User: The target is a bacterial putative Se/S carrier protein-like domain-containing protein, or one domain of it: MSEYGIVLFDTTQAAIKAEKALDQAGIKTKLIPVPRHISANCGISLRFDVTLIAVVESELAAKGVPVSAVLPLEQT

The starting design is a 92-residue minibinder: SYVLRELKKSKKILKVIFKKIEKLLKIAKGKVSKKEFDGFKEKLDGLKDMLKMAFKRIKDGDEPEDALEVIYIIIGDLIDLIAELQAAIANN

A model of the two together, with the target as the first chain:
Amino acid sequence: MSEYGIVLFDTTQAAIKAEKALDQAGIKTKLIPVPRHISANCGISLRFDVTLIAVVESELAAKGVPVSAVLPLEQT
Amino acid sequence: SYVLRELKKSKKILKVIFKKIEKLLKIAKGKVSKKEFDGFKEKLDGLKDMLKMAFKRIKDGDEPEDALEVIYIIIGDLIDLIAELQAAIANN
């Protein structure tokens, strides 16, 4: 059972900005490939504690980081 | 192990890629705007930072198959950066 959220991006540059922004805010993240059940396209995503979705959304918005989605990660 | 063999391969590929990018950056510095050049450098530096994080995860045994896949995605992005640099040079 997954206890994670995931941030999806249109570009690797957005993922880089997001990782740095969340790290500076003290939010633990992990770079992972986009899971197949979410998207057939290759890409980098950020995995984080699912309880932090609202905080992650707020922090990335405050720093102007473009994101495609922030959502709970379903275990595959 | 499979992951360690693939990591060795990726490091050899990255050495070649970085050497080519550094040569292209030298050429681009004389041909593209400062804003464009700084943008290329920033993109390169960010990709290097992500690589360092992925290498550390493999060293630590922290989901190393996922970290390896991240490395290969970044290699693709670095190859795209080569193409972007070549196009910018050709257009100036």

Where do they meet?

Model: The binder's second and third helices cover a largely nonpolar patch around target Ile16, Leu31, Ile32, Pro33 and Ile44. The loop between those helices faces target Lys30 and Arg47, while target Thr12 and Gln13 form a polar edge. All structures here are modeled, and every effect on binding is predicted from them rather than measured.

User: What does the first trial, K43E+R57K+D62E, do?

Model: Predicted binding is far weaker. Originally, binder Lys43 rests against target Gln13, Arg57 hydrogen-bonds to the backbone of target Leu31, and Asp62 pairs with target Lys30. The variant has no reliable placement, and no single mutation can be blamed.

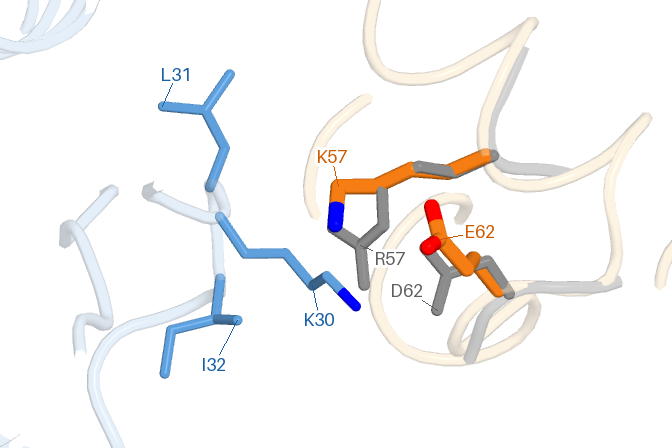
R57K and D62E overlaid on the parent pose near target Lys30, Leu31 and Ile32, with old side chains gray, new ones orange and target residues blue. The close-ups each come from a single predicted structure, whose polar contacts are dashed; the description keeps to bonds found in a majority of the models.

User: And D66K?

Model: It comes out far behind in the prediction. Binder Asp66, in helix 3, lies against target Pro33. The variant's position is uncertain, but lysine may be unwelcome near the target's positive Arg47.

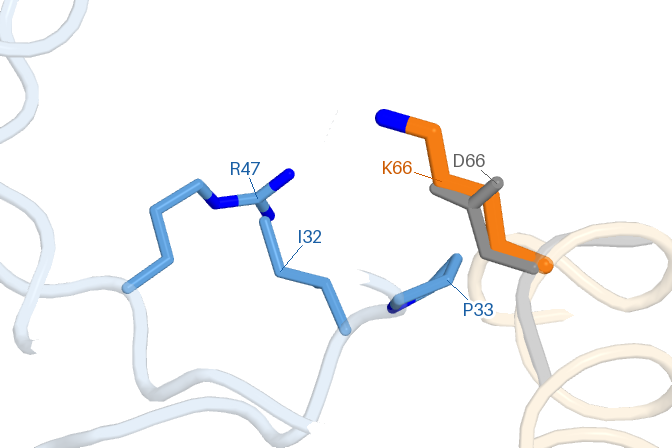
D66K overlaid on the parent pose near target Ile32, Pro33 and Arg47.

User: What about E63R?

Model: Computed binding goes down sharply. The binder's loop residue Glu63 forms a salt bridge with target Arg47. Arginine puts a positive charge there instead, probably turning attraction into repulsion.

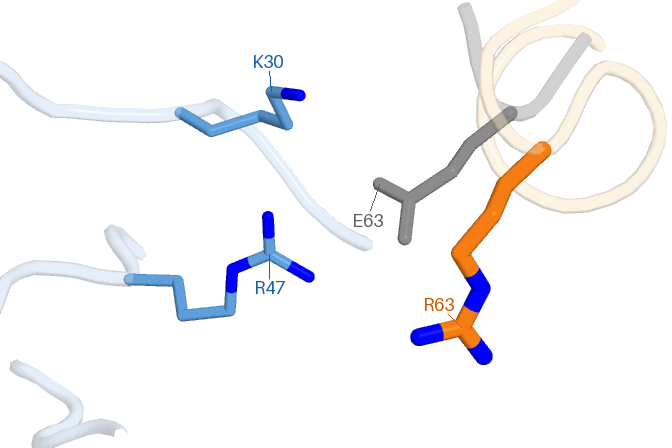
E63R beside target Lys30 and Arg47.

User: How does R57E fare?

Model: It is predicted to be tolerated, with essentially no change, so the parent sequence stays. This helix 2 position keeps a hydrogen bond to the backbone of target Leu31 and gains a salt bridge with target Lys30. The contacts don't explain why that brings no benefit.

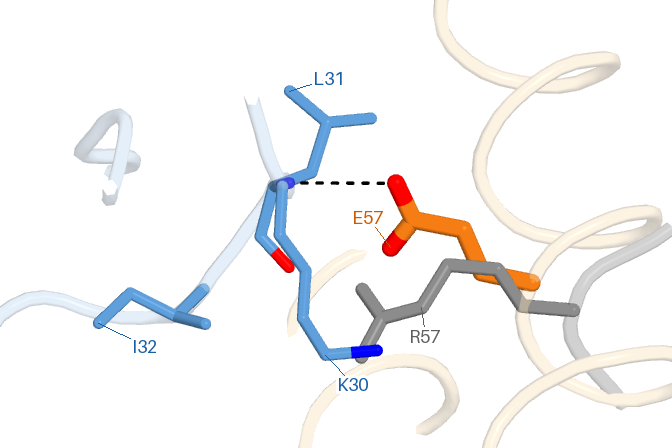
R57E with target Lys30, Leu31 and Ile32.

User: What happens with L47F+V70R+I73V?

Model: The variant is predicted to bind far worse. Binder Leu47 ordinarily touches target Ile16, Val70 meets target Ile32, and Ile73 covers target Pro33, Gly43 and Ile44. No dependable complex emerges. Burying arginine among nonpolar groups could be costly, though this trial doesn't isolate it.

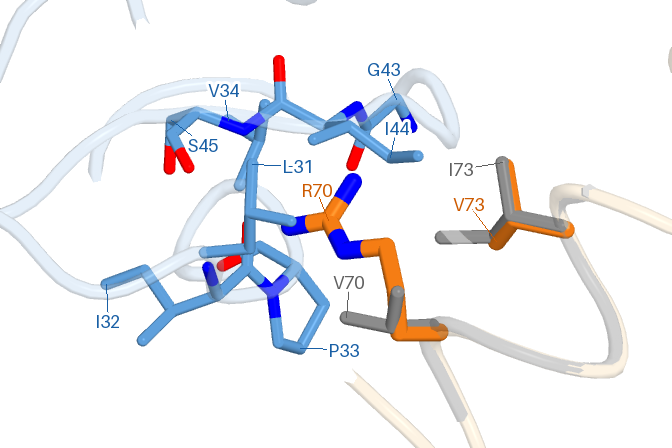
V70R and I73V overlaid on the parent pose near target Ile32, Pro33 and Ile44.

User: And E63W+D66P+I73Y?

Model: Predicted binding is much weaker, and the binder's placement is unclear. The acidic partner of target Arg47 disappears, proline may distort helix 3, and tyrosine may crowd target Gly43 and Ile44. Any of these could contribute.

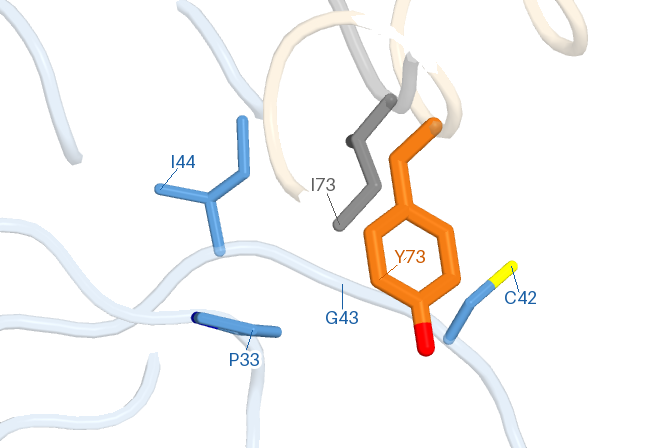
I73Y near target Pro33, Gly43 and Ile44.

User: What does M53H do?

Model: It comes out behind in the prediction. Binder Met53, in helix 2, lies against target Glu19 and Leu31, whereas histidine only grazes Glu19. Binder Asp49 also loses its salt bridge to target Lys20. Flexible, nonpolar methionine seems to follow this surface better.

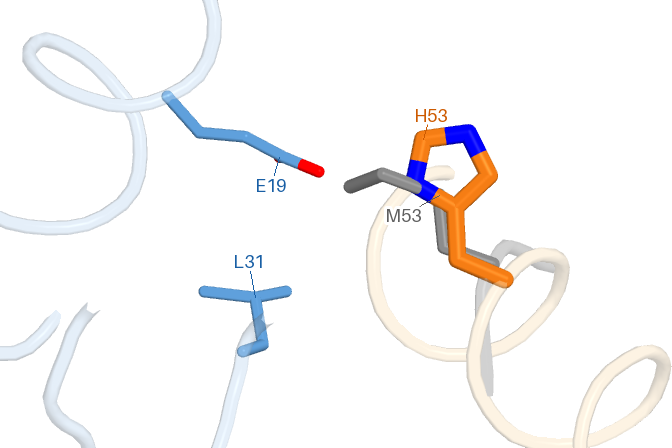
M53H with target Glu19 and Leu31.

User: What about E63W alone?

Model: It is predicted to be very damaging. Tryptophan gives up the salt bridge to target Arg47 and merely brushes target Lys30, suggesting that bulk cannot replace the negative charge.

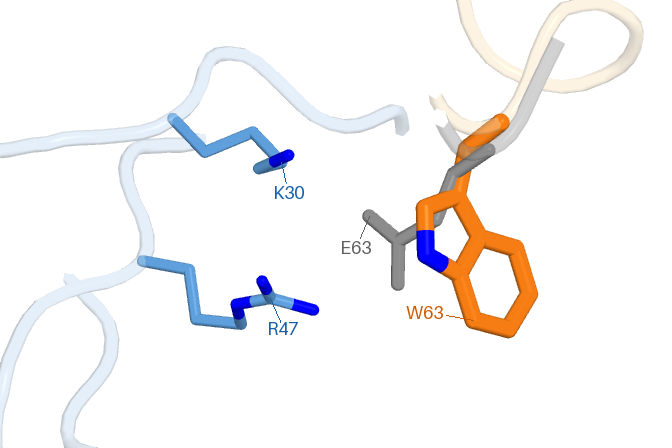
E63W near target Lys30 and Arg47.

User: How does M50I fare?

Model: Computed binding goes up, and this becomes the parent sequence. Binder Met50, in helix 2, touches target Ala15, Ile16, Leu31 and Ile44. Isoleucine keeps only Ile16 and Leu31, while binder Val70 picks up target Pro33 and Ile44. The compact, branched side chain may let helix 3 settle more snugly.

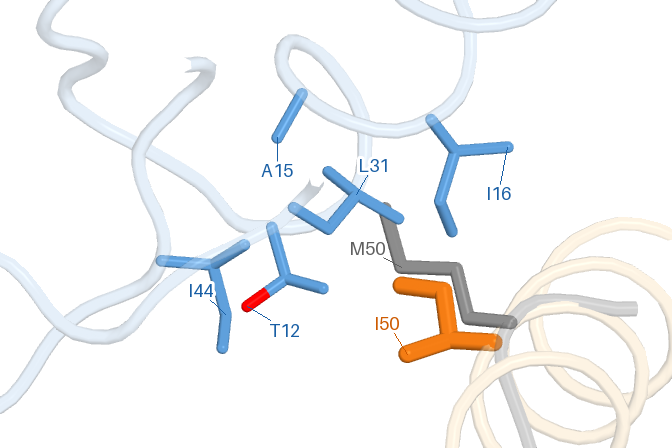
M50I among target Ala15, Ile16, Leu31 and Ile44.

User: And K43L?

Model: It comes out ahead in the prediction and is carried forward with M50I. Both side chains lean on target Gln13 from helix 2, so the contacts don't explain the gain. Leucine may simply offer a firmer nonpolar surface.

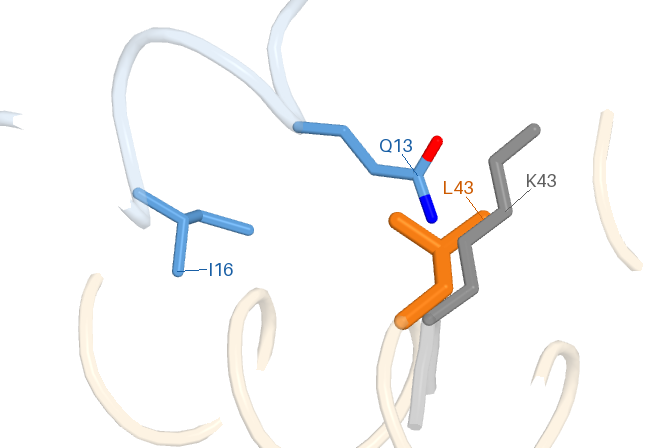
K43L beside target Gln13 and Ile16.

User: What happens with D77L?

Model: Predicted binding is far weaker. Binder Asp77, in helix 3, hydrogen-bonds to target Thr12. Leucine still touches that threonine but cannot partner its hydroxyl, which likely matters. Binder Ile74 also loses contact with target Ile44.

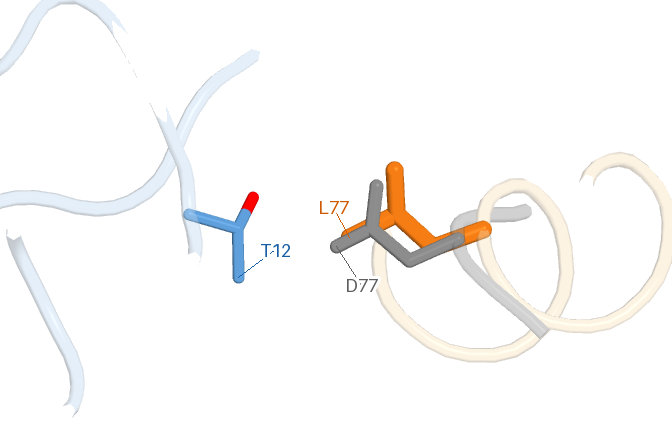
D77L beside target Thr12.

User: What about G46W?

Model: This variant is predicted to bind much worse. Binder Gly46, in helix 2, scarcely reaches target Ile16. Tryptophan spreads over target Gln13, Ile16 and Lys17, but binder Val70 leaves target Pro33. The large ring may wedge the surfaces apart.

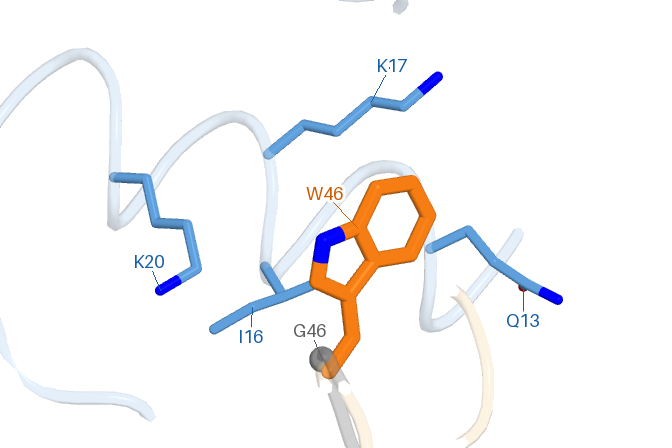
G46W with target Gln13, Ile16, Lys17 and Lys20.

User: And L44F?

Model: Computed binding is about unchanged, and the parent sequence stays. Neither side chain at this helix 2 position makes lasting contact with the target.

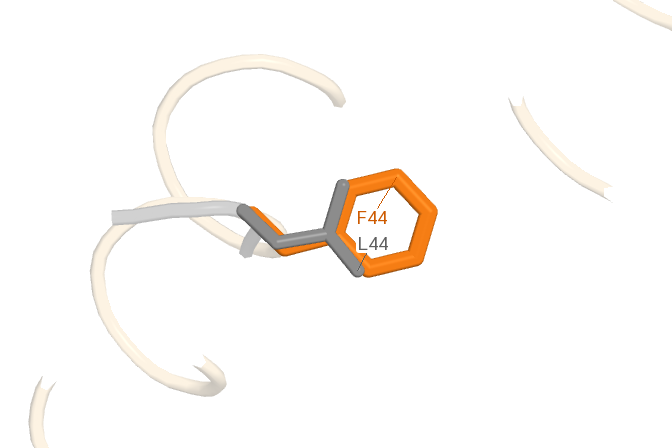
L44F, with no target residue close enough to draw.

User: What does D66F do?

Model: It falls far behind in the prediction. Binder Asp66 sits against target Pro33, but the phenylalanine variant cannot be placed reliably, leaving the cause open.

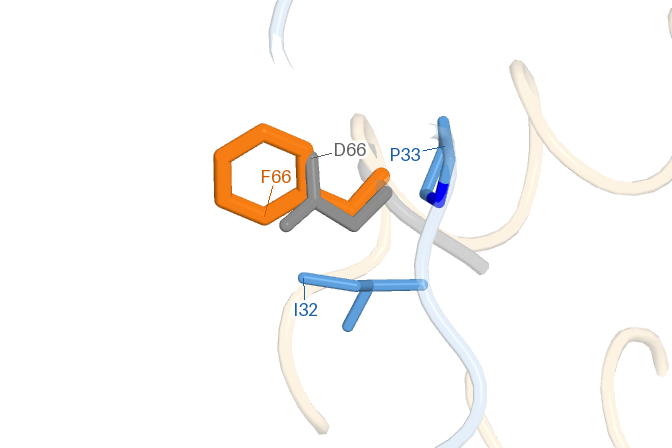
D66F near target Ile32 and Pro33.

User: How about E63Y?

Model: Computed binding goes down steeply. In the current parent sequence, Glu63 pairs with both target Lys30 and Arg47, while tyrosine holds neither. Binder Met53 also loses target Glu19, and Val70 loses target Pro33. Again, the negative charge appears important.

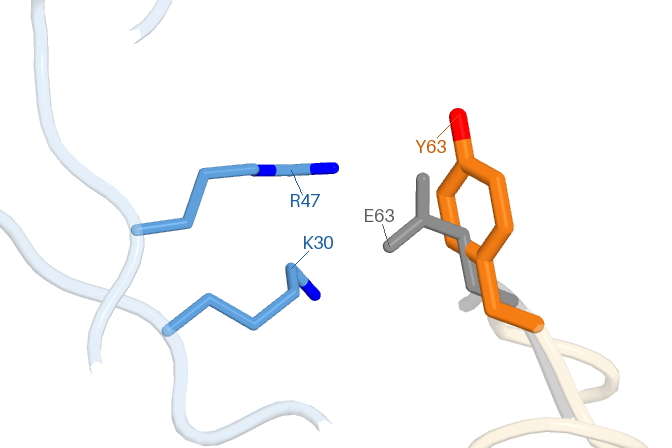
E63Y near target Lys30 and Arg47.

User: And L43T?

Model: Predicted binding is weaker. Binder Leu43 rests on target Gln13, which threonine hardly reaches, probably because it is shorter.

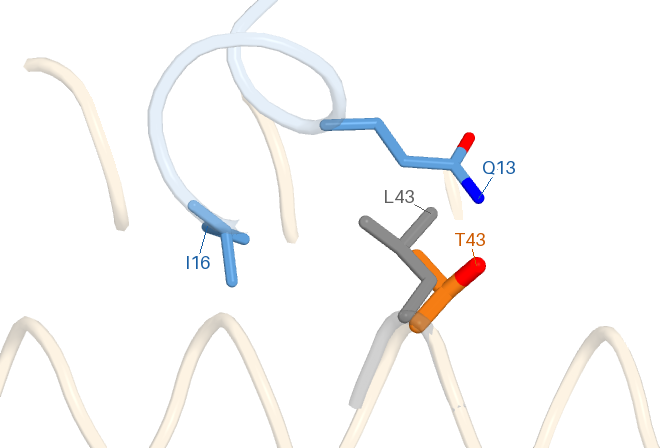
L43T beside target Gln13 and Ile16.

User: What happens with L43Y+L44F+V70L?

Model: The combination is predicted to be advantageous and becomes the parent sequence. Binder Tyr43 keeps target Gln13 and adds target Ile16. Binder Leu70 covers target Ile32, Pro33 and Ile44, as valine does, while Phe44 stays off the interface and Met53 loses target Glu19. Larger side chains at 43 and 70 may fill space better, but neither is tested alone.

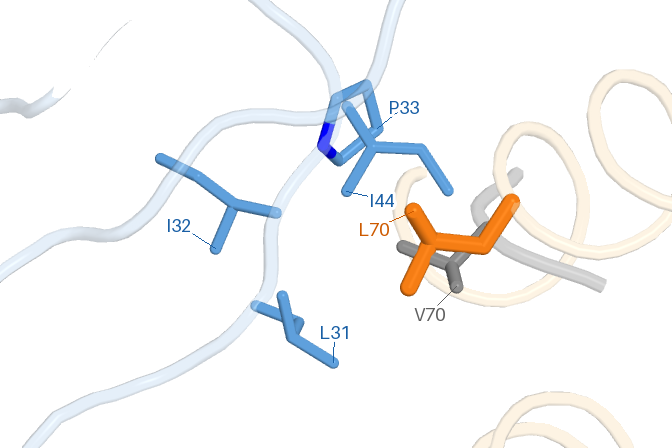
V70L among target Leu31, Ile32, Pro33 and Ile44.

User: And Y43N+R57D+D66Y?

Model: It is predicted to bind worse and is not kept. Binder Asn43 hydrogen-bonds to target Gln13 but loses target Ile16. Binder Asp57 trades the backbone bond to target Leu31 for a salt bridge with target Lys30, which binder Glu63 no longer holds. Binder Tyr66 touches target Ile32 as well as Pro33. The losses apparently outweigh the gains, though the mutations' effects cannot be separated.

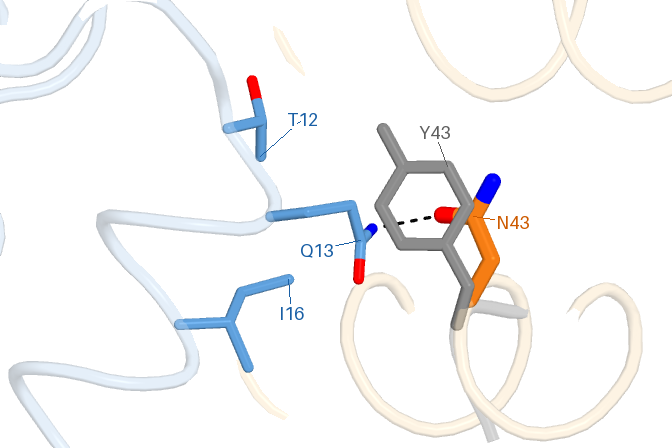
Y43N with target Thr12, Gln13 and Ile16.

User: Which design is best overall?

Model: The one carrying K43Y+L44F+M50I+V70L, which has a confidently modeled interface and far stronger predicted binding than the start: SYVLRELKKSKKILKVIFKKIEKLLKIAKGKVSKKEFDGFKEYFDGLKDILKMAFKRIKDGDEPEDALELIYIIIGDLIDLIAELQAAIANN

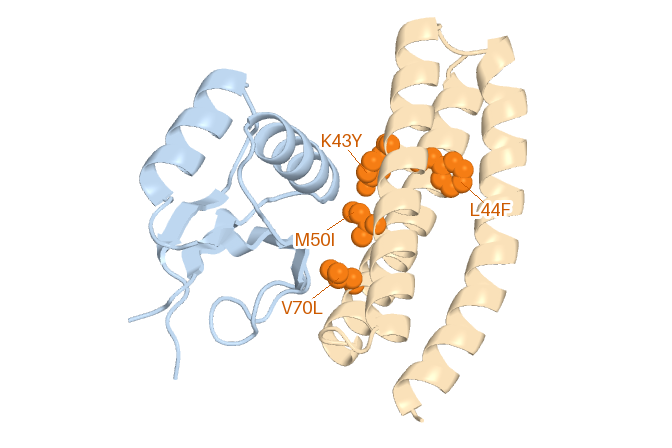
The final complex, with target pale blue, binder pale orange and side chains that differ from the start as orange spheres.

User: What does this target want from a binder?

Model: The predictions favor a fitted nonpolar center with polar partners around it. In the center, binder Ile50 and Met53 cover the region of target Ile16 and Leu31, while binder Leu70, Ile73 and Ile74 together cover target Ile32, Pro33 and Ile44. At binder position 43, beside target Gln13, they favor a sizable uncharged side chain, such as leucine or the best design's tyrosine.

At the rim, they favor an acid at binder position 63 for target Lys30 and Arg47, and a hydrogen-bond acceptor such as Asp77 for target Thr12. Binder Asp66 is best retained, while position 57 accepts arginine or glutamate, both modeled bonding to the backbone of target Leu31.

They disfavor positive or aromatic residues at binder position 63, lysine or phenylalanine at 66, histidine at 53, leucine at 77 and tryptophan at 46, where touching more of the target still gives much weaker predicted binding.